Researcher: An arginine on a helix of the target, a protein adenylyltransferase, meets an aspartate, a tyrosine and another arginine from my antibody Fv.

Target: MTTPHINIPRETIAEFCIKWKIREFAFFGSVLRDDFRPDSDIDVLVTFSEDAKHTLFDLIHMENELKEIFGREVDIVSRRGIESSRNYIRKNAILSSAEAVYAA

Starting Fv: VH: QVQLVESGGGVVRPGRSLRLSCAASGFIVGDYDMNWVRQAPGKGLEWVAYIDQDSGRKYYRDSVKGRFTISRDDSKNTLYLQMNSLRTEDTAVYYCARAKRFYGFEGPLSAALEVWGLGTTVTVSS VL: DIVMTQSPLSLSVTPGEPASISCRSSQSLPYDEGINLLDWYLQKPGHSPQLLIYLALFQASGVPDRFSGSGSGTEYTLKISRVEAEDVGVYYCMQSLQRRYTFGQGTKLEIK

The two are predicted to dock like this:
Amino acid sequence: MTTPHINIPRETIAEFCIKWKIREFAFFGSVLRDDFRPDSDIDVLVTFSEDAKHTLFDLIHMENELKEIFGREVDIVSRRGIESSRNYIRKNAILSSAEAVYAA
Amino acid sequence: QVQLVESGGGVVRPGRSLRLSCAASGFIVGDYDMNWVRQAPGKGLEWVAYIDQDSGRKYYRDSVKGRFTISRDDSKNTLYLQMNSLRTEDTAVYYCARAKRFYGFEGPLSAALEVWGLGTTVTVSS
Amino acid sequence: DIVMTQSPLSLSVTPGEPASISCRSSQSLPYDEGINLLDWYLQKPGHSPQLLIYLALFQASGVPDRFSGSGSGTEYTLKISRVEAEDVGVYYCMQSLQRRYTFGQGTKLEIK
């Protein structure tokens, strides 16, 4: 099990996920690796509940809220969005390496 | 940290070739749409080319199509611009730039050039 | 190609006062509800361009709150609520709706 290289505010993340109808919240990318730096962005993979009707506008607001929570830039990748990608190498790398920190 | 560093610029005569390199660090170059943008002396910004990270397709402005080739080498994490049959109007500072990407419900979208290199100067003169 | 037209092309502002730059596109730039593929860049003297506003509305990382974007369809505006000395440079809009991306001609902002 790979531990993210940041402090994880699990209660705050849970509140965020409930607000935005997220049923799984996972880290991937450099935050899980030894090359993570103080100025590195945080990559998150989110799975929304089936009844979520979010727009791209909502996704950008979620990123801004996470920026306040983590104190650095956060890139959200929706599972639905990455699963439709034709970049199979990147898709498989993300889906196989992500480490969940919240599941409903 | 995320960084782009261009190299390979120089002074050449019309009709000659140059190859520009853009070394990327802090991210994998193949994961993003990558772009070349140029700026002639005293002029505005002009998009030149990009390579689509999802499809791998390459796109060019009309004035360079057939003469310039964008490519990347994932093993070196480097973007390239091969510039053949150079003309005086190709004189510019050349920037590489990484597009911001989104994975919303409609699949991947790239927009906005969020990370820029320092630029490398190409001068084409007789 | 989509033509991007900026106005004014030059702007001289007293520090602390607001500034407004317009960008008009030759066709509409919609992607999604409330999302338009129009971005704003600042190139400070002697520097590479930097992203200010993306998708017409959203501040890029590290951009002060005094910068805001608005608009839709074919008309877009960048506003600076209180101009500061470090805001000097050339501002560009860019469309990314069509694959042959195009920039506006630029707006030079100077301090009076």

Modeller: That is Arg90. Antibody residues carry HC or LC, for heavy or light chain, numbered sequentially along each; unlabelled residues are the target's. All structures and binding effects here are computed, with no experimental test.

Researcher: Would ordering HC Y103L/LC F58N give me a better binder?

Modeller: No, a far worse one is predicted. HC Tyr103, in CDR-H3, lies against Val77, Gly81, Ile82 and Arg90 and hydrogen-bonds to Ser78 and Arg90. LC Phe58, in CDR-L2, covers Phe57 and Ile60. The mutant cannot be placed reliably, and either lost ring could be responsible. The start remains the baseline, our best design so far.

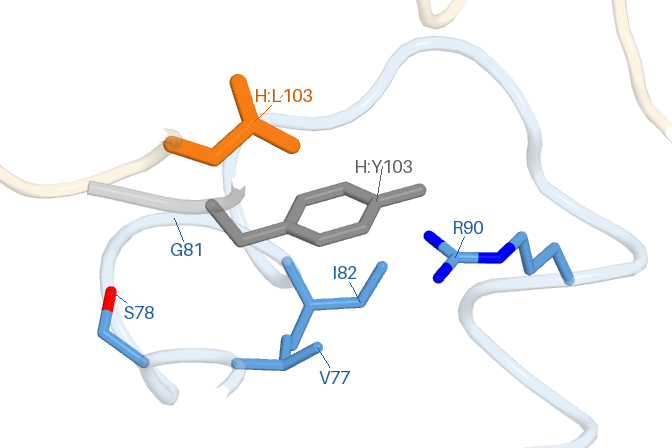
HC Y103L beside Val77, Ile82 and Arg90, with the old side chain gray, the new orange and target residues blue. In every panel, a dashed line is a polar contact in that particular model; the text goes by what most predictions agree on, which may be fewer bonds.

Researcher: Is HC D54Q/G104L favourable or unfavourable?

Modeller: Unfavourable, by prediction. HC Asp54, in CDR-H2, hydrogen-bonds to Ser85 and the Arg86 backbone, while the HC Gly104 backbone bonds to Ser78. The mutant's placement is uncertain, so its contacts offer no explanation.

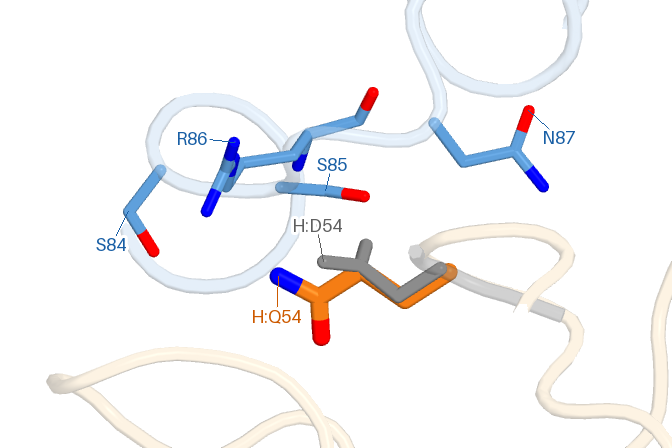
HC D54Q near Ser85, Arg86 and Asn87.

Researcher: Does HC G104T strengthen binding over the baseline?

Modeller: Yes, stronger binding is predicted, and the edit stays. The glycine's backbone bond to Ser78 gives way to glancing contacts with Leu56, Ser78 and Gly81. These hardly explain the gain, though threonine may stiffen CDR-H3.

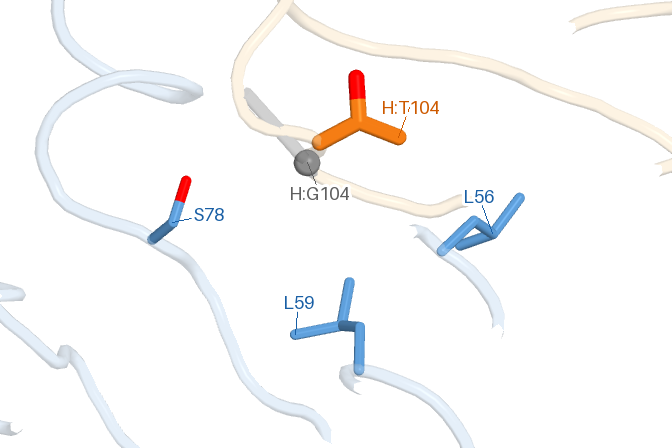
HC G104T near Leu56, Leu59 and Ser78.

Researcher: Would HC D54E/F105D give me a better binder?

Modeller: Yes, in the model, and both edits join the baseline. HC Glu54 keeps the bonds to Ser85 and Arg86. HC Phe105 rests against Phe48, Ala52, His54 and Arg80, whereas aspartate forms a salt bridge with Arg80 and a hydrogen bond to Ser78. Charge pairing plausibly outweighs the lost packing, but neither edit is isolated.

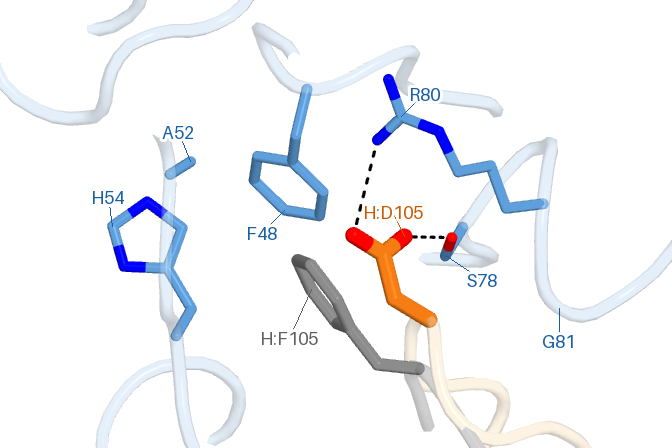
HC F105D among Phe48, His54, Ser78 and Arg80.

Researcher: Is HC Q53S/HC S55T/LC I35V favourable?

Modeller: It is predicted favourable, so all three carry forward. HC Ser53 loses glutamine's side-chain bond to Asn87 but keeps the backbone one. HC Thr55 gains contact with Arg86. LC Val35, in CDR-L1, still meets Leu56 and Phe57, and nearby LC Asp32 gains a bond to the Leu56 backbone. The credit cannot be divided.

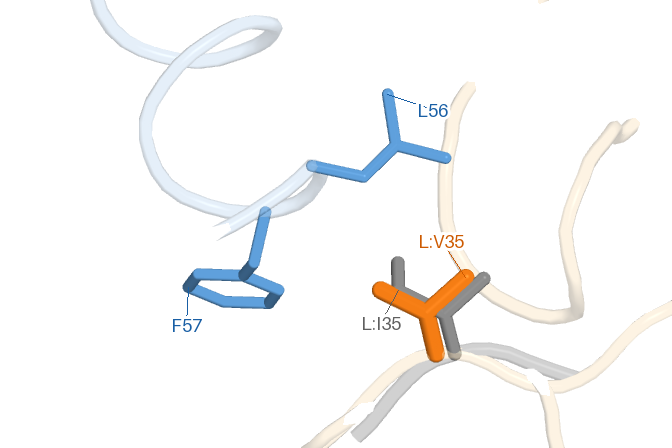
LC I35V beside Leu56 and Phe57.

Researcher: Does LC L57S/L97F bring stronger binding?

Modeller: No, computed binding roughly matches the baseline, which stands. Serine gives up LC Leu57's contact with Phe57, suggesting that it is dispensable. LC position 97, in CDR-L3, makes no lasting contact with either side chain.

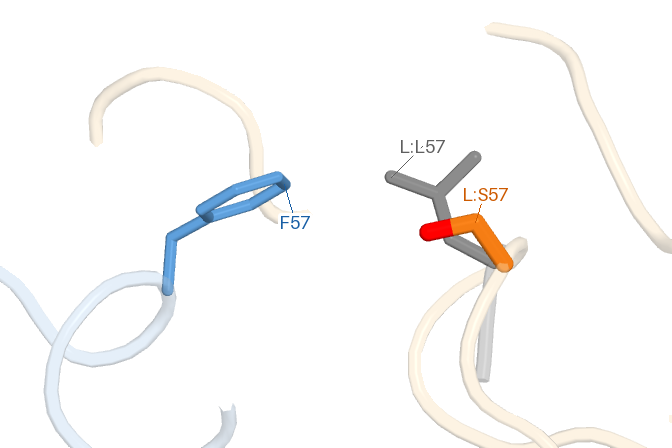
LC L57S beside Phe57.

Researcher: Would ordering HC G30P/S53F improve on what I have?

Modeller: No, expect a worse binder. Both positions, in CDR-H1 and CDR-H2 respectively, keep their backbone bonds to Asn87, so the contacts leave this unexplained. Proline's rigidity or phenylalanine's bulk might strain the loops.

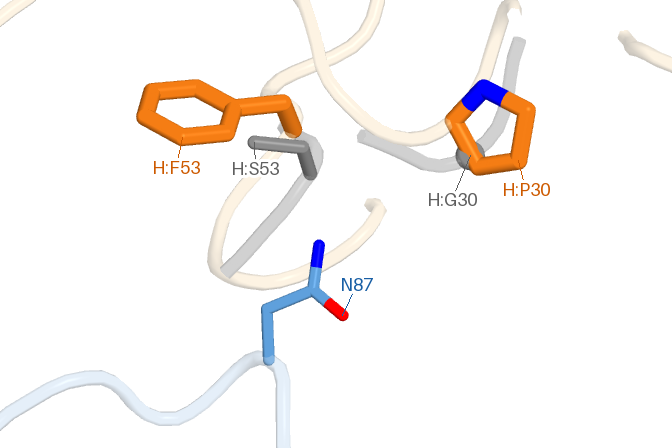
HC G30P/S53F around Asn87.

Researcher: Is HC D105H/LC G34Y favourable or unfavourable?

Modeller: Unfavourable, as modelled. Histidine lies against Phe48, His54 and Arg80 but forfeits aspartate's salt bridge and Ser78 bond. LC Tyr34 presses on Phe57, which glycine only grazes, while LC Asp32 loses its Leu56 bond. The missing charge is a likely cause, though either edit could contribute.

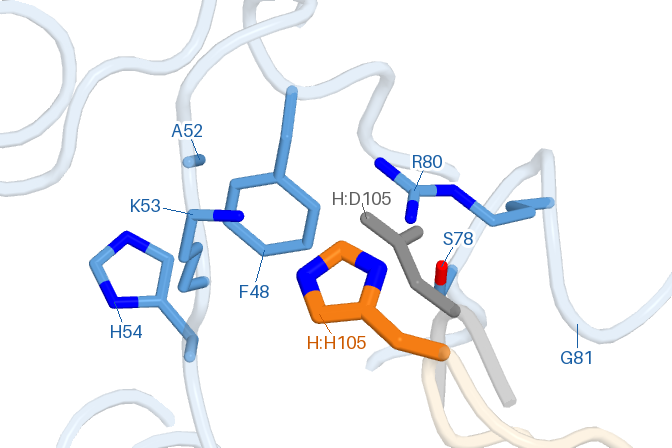
HC D105H among Phe48, His54, Ser78 and Arg80.

Researcher: Does HC R101Q/LC Y31N bind more strongly than the baseline?

Modeller: Yes, by prediction, and it becomes the baseline. HC Arg101 has no stable contact, while glutamine brushes Arg90, and HC Asp31 gains a backbone bond to that arginine. LC Asn31 drops tyrosine's contact with Leu56, and other LC contacts with Leu56 and Phe57 also go. Removing positive charge near Arg90 may outweigh those losses, but the edits are not separated.

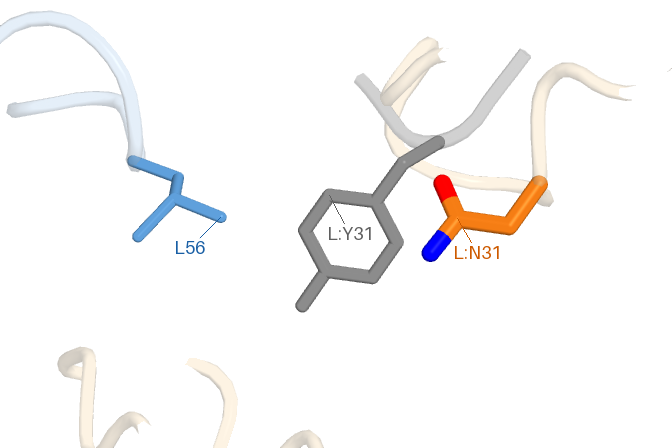
LC Y31N beside Leu56.

Researcher: Would HC L109D give me a better binder?

Modeller: No, the prediction is far worse. This CDR-H3 leucine only skims Leu56. Aspartate makes no persistent contact, and HC Tyr103 loses its bond to Arg90. Perhaps leucine supports the loop's shape, or a charge is costly so near a hydrophobic surface.

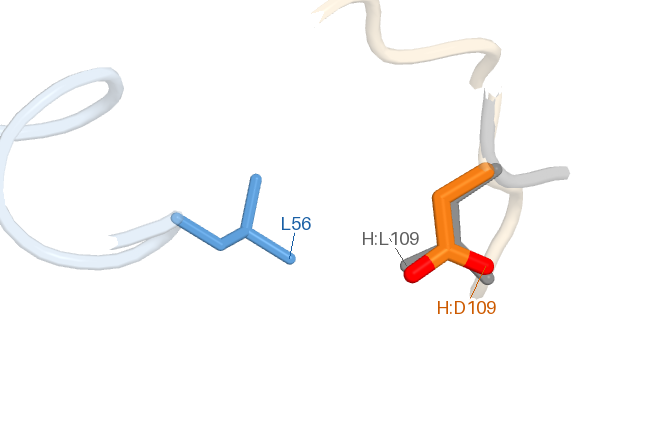
HC L109D near Leu56.

Researcher: Is HC T104H favourable or unfavourable?

Modeller: Neither; it looks neutral in the model, so threonine stays. By now HC Thr104 sits against Leu56, and histidine does likewise, while LC Leu55 loses its contact there. The larger ring seems tolerated without adding anything.

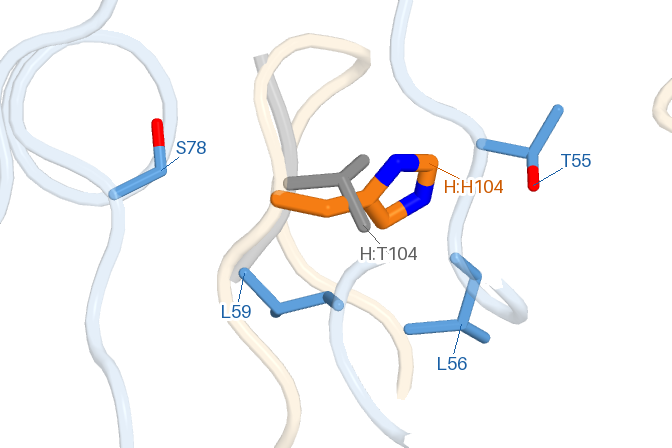
HC T104H near Leu56, Leu59 and Ser78.

Researcher: Does HC S53Y/Y103S strengthen binding?

Modeller: No, predicted binding weakens greatly, and no dependable arrangement emerges. In the baseline, the HC Ser53 backbone bonds to Asn87, while HC Tyr103 covers Val77, Gly81 and Ile82 and bonds to Arg90. Serine is probably too small to replace that ring, though added bulk at HC position 53 may also hurt.

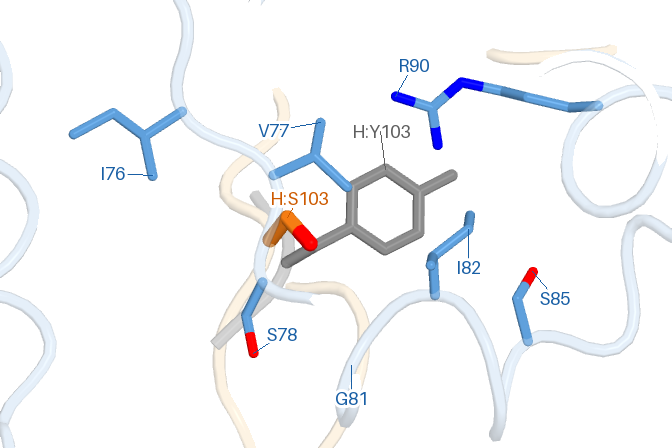
HC Y103S among Val77, Gly81, Ile82 and Arg90.

Researcher: Would ordering HC E54D/D105F get me a better binder?

Modeller: No, a far worse one is expected. Both starting residues return. HC Asp54 retains the bonds to Ser85 and Arg86. HC Phe105 regains Phe48, Ala52 and His54 and bonds to Arg80 through its backbone, but loses the salt bridge and Ser78 bond. Again, charge pairing appears worth more than aromatic packing here.

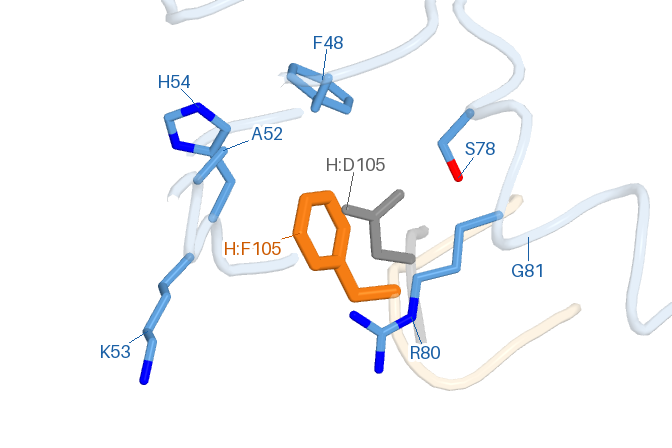
HC D105F among Phe48, His54, Ser78 and Arg80.

Researcher: Is HC E54Y/Y103M favourable?

Modeller: It is predicted to be strongly unfavourable. HC Tyr54 touches Ser85 but lacks glutamate's hydrogen bonds. HC Met103 preserves the packing and the Ser78 backbone bond, but not the bond to Arg90. HC Gly30 and HC Ser53 also release Asn87. Packing alone seems unable to replace this polar network.

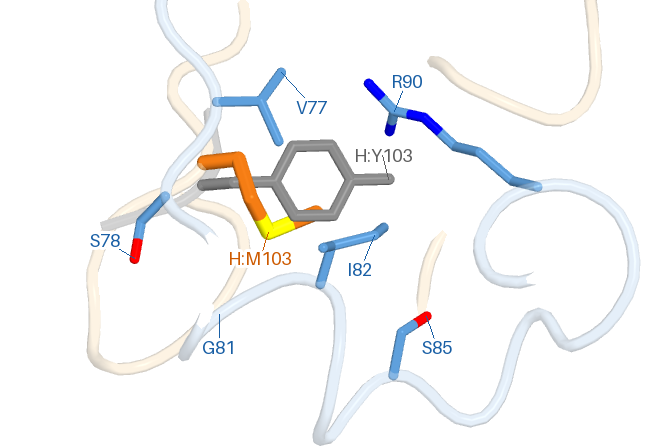
HC Y103M among Val77, Ser78, Ile82 and Arg90.

Researcher: Which design is best overall?

Modeller: The one carrying HC Q53S/D54E/S55T/R101Q/G104T/F105D and LC Y31N/I35V. It is predicted to bind far better than the start, with a confidently modelled interface.

Final Fv: VH: QVQLVESGGGVVRPGRSLRLSCAASGFIVGDYDMNWVRQAPGKGLEWVAYIDSETGRKYYRDSVKGRFTISRDDSKNTLYLQMNSLRTEDTAVYYCARAKQFYTDEGPLSAALEVWGLGTTVTVSS VL: DIVMTQSPLSLSVTPGEPASISCRSSQSLPNDEGVNLLDWYLQKPGHSPQLLIYLALFQASGVPDRFSGSGSGTEYTLKISRVEAEDVGVYYCMQSLQRRYTFGQGTKLEIK

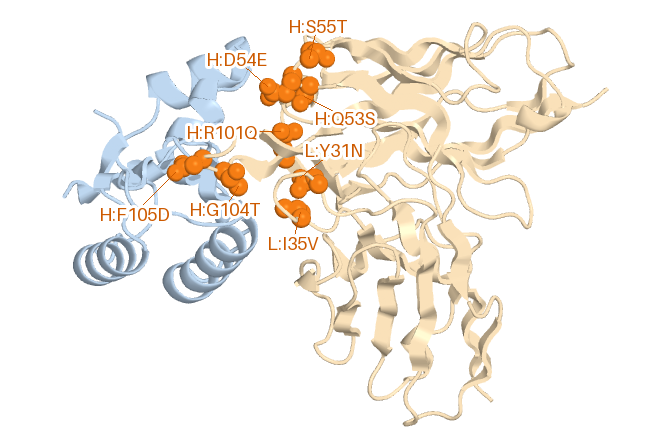
The final complex, with the target pale blue, the binder pale orange and changed side chains as orange spheres.

Researcher: What does this target want from a binder?

Modeller: The predictions favour tyrosine at HC position 103, combining packing on Val77, Gly81 and Ile82 with a hydrogen bond to Arg90. Around it they favour acidic side chains: HC Asp105 for Arg80, HC Asp31 for Arg90, and HC Glu54 for Ser85 and the Arg86 backbone. Neutral HC Gln101 suits the vicinity of Arg90, and small HC Gly30 and HC Ser53 hold Asn87 through their backbones.

The hydrophobic patch of Leu56, Phe57 and Ile60 takes nonpolar partners, including HC Phe102, LC Val35, LC Leu55 and LC Phe58. At its edge, HC position 104 does better with threonine than glycine, and about as well with histidine.

The predictions argue against aspartate at HC position 109. On the less direct evidence of combined edits, they also discourage replacing HC Tyr103, removing the acids at HC positions 54 and 105, and putting aromatic rings at HC position 53.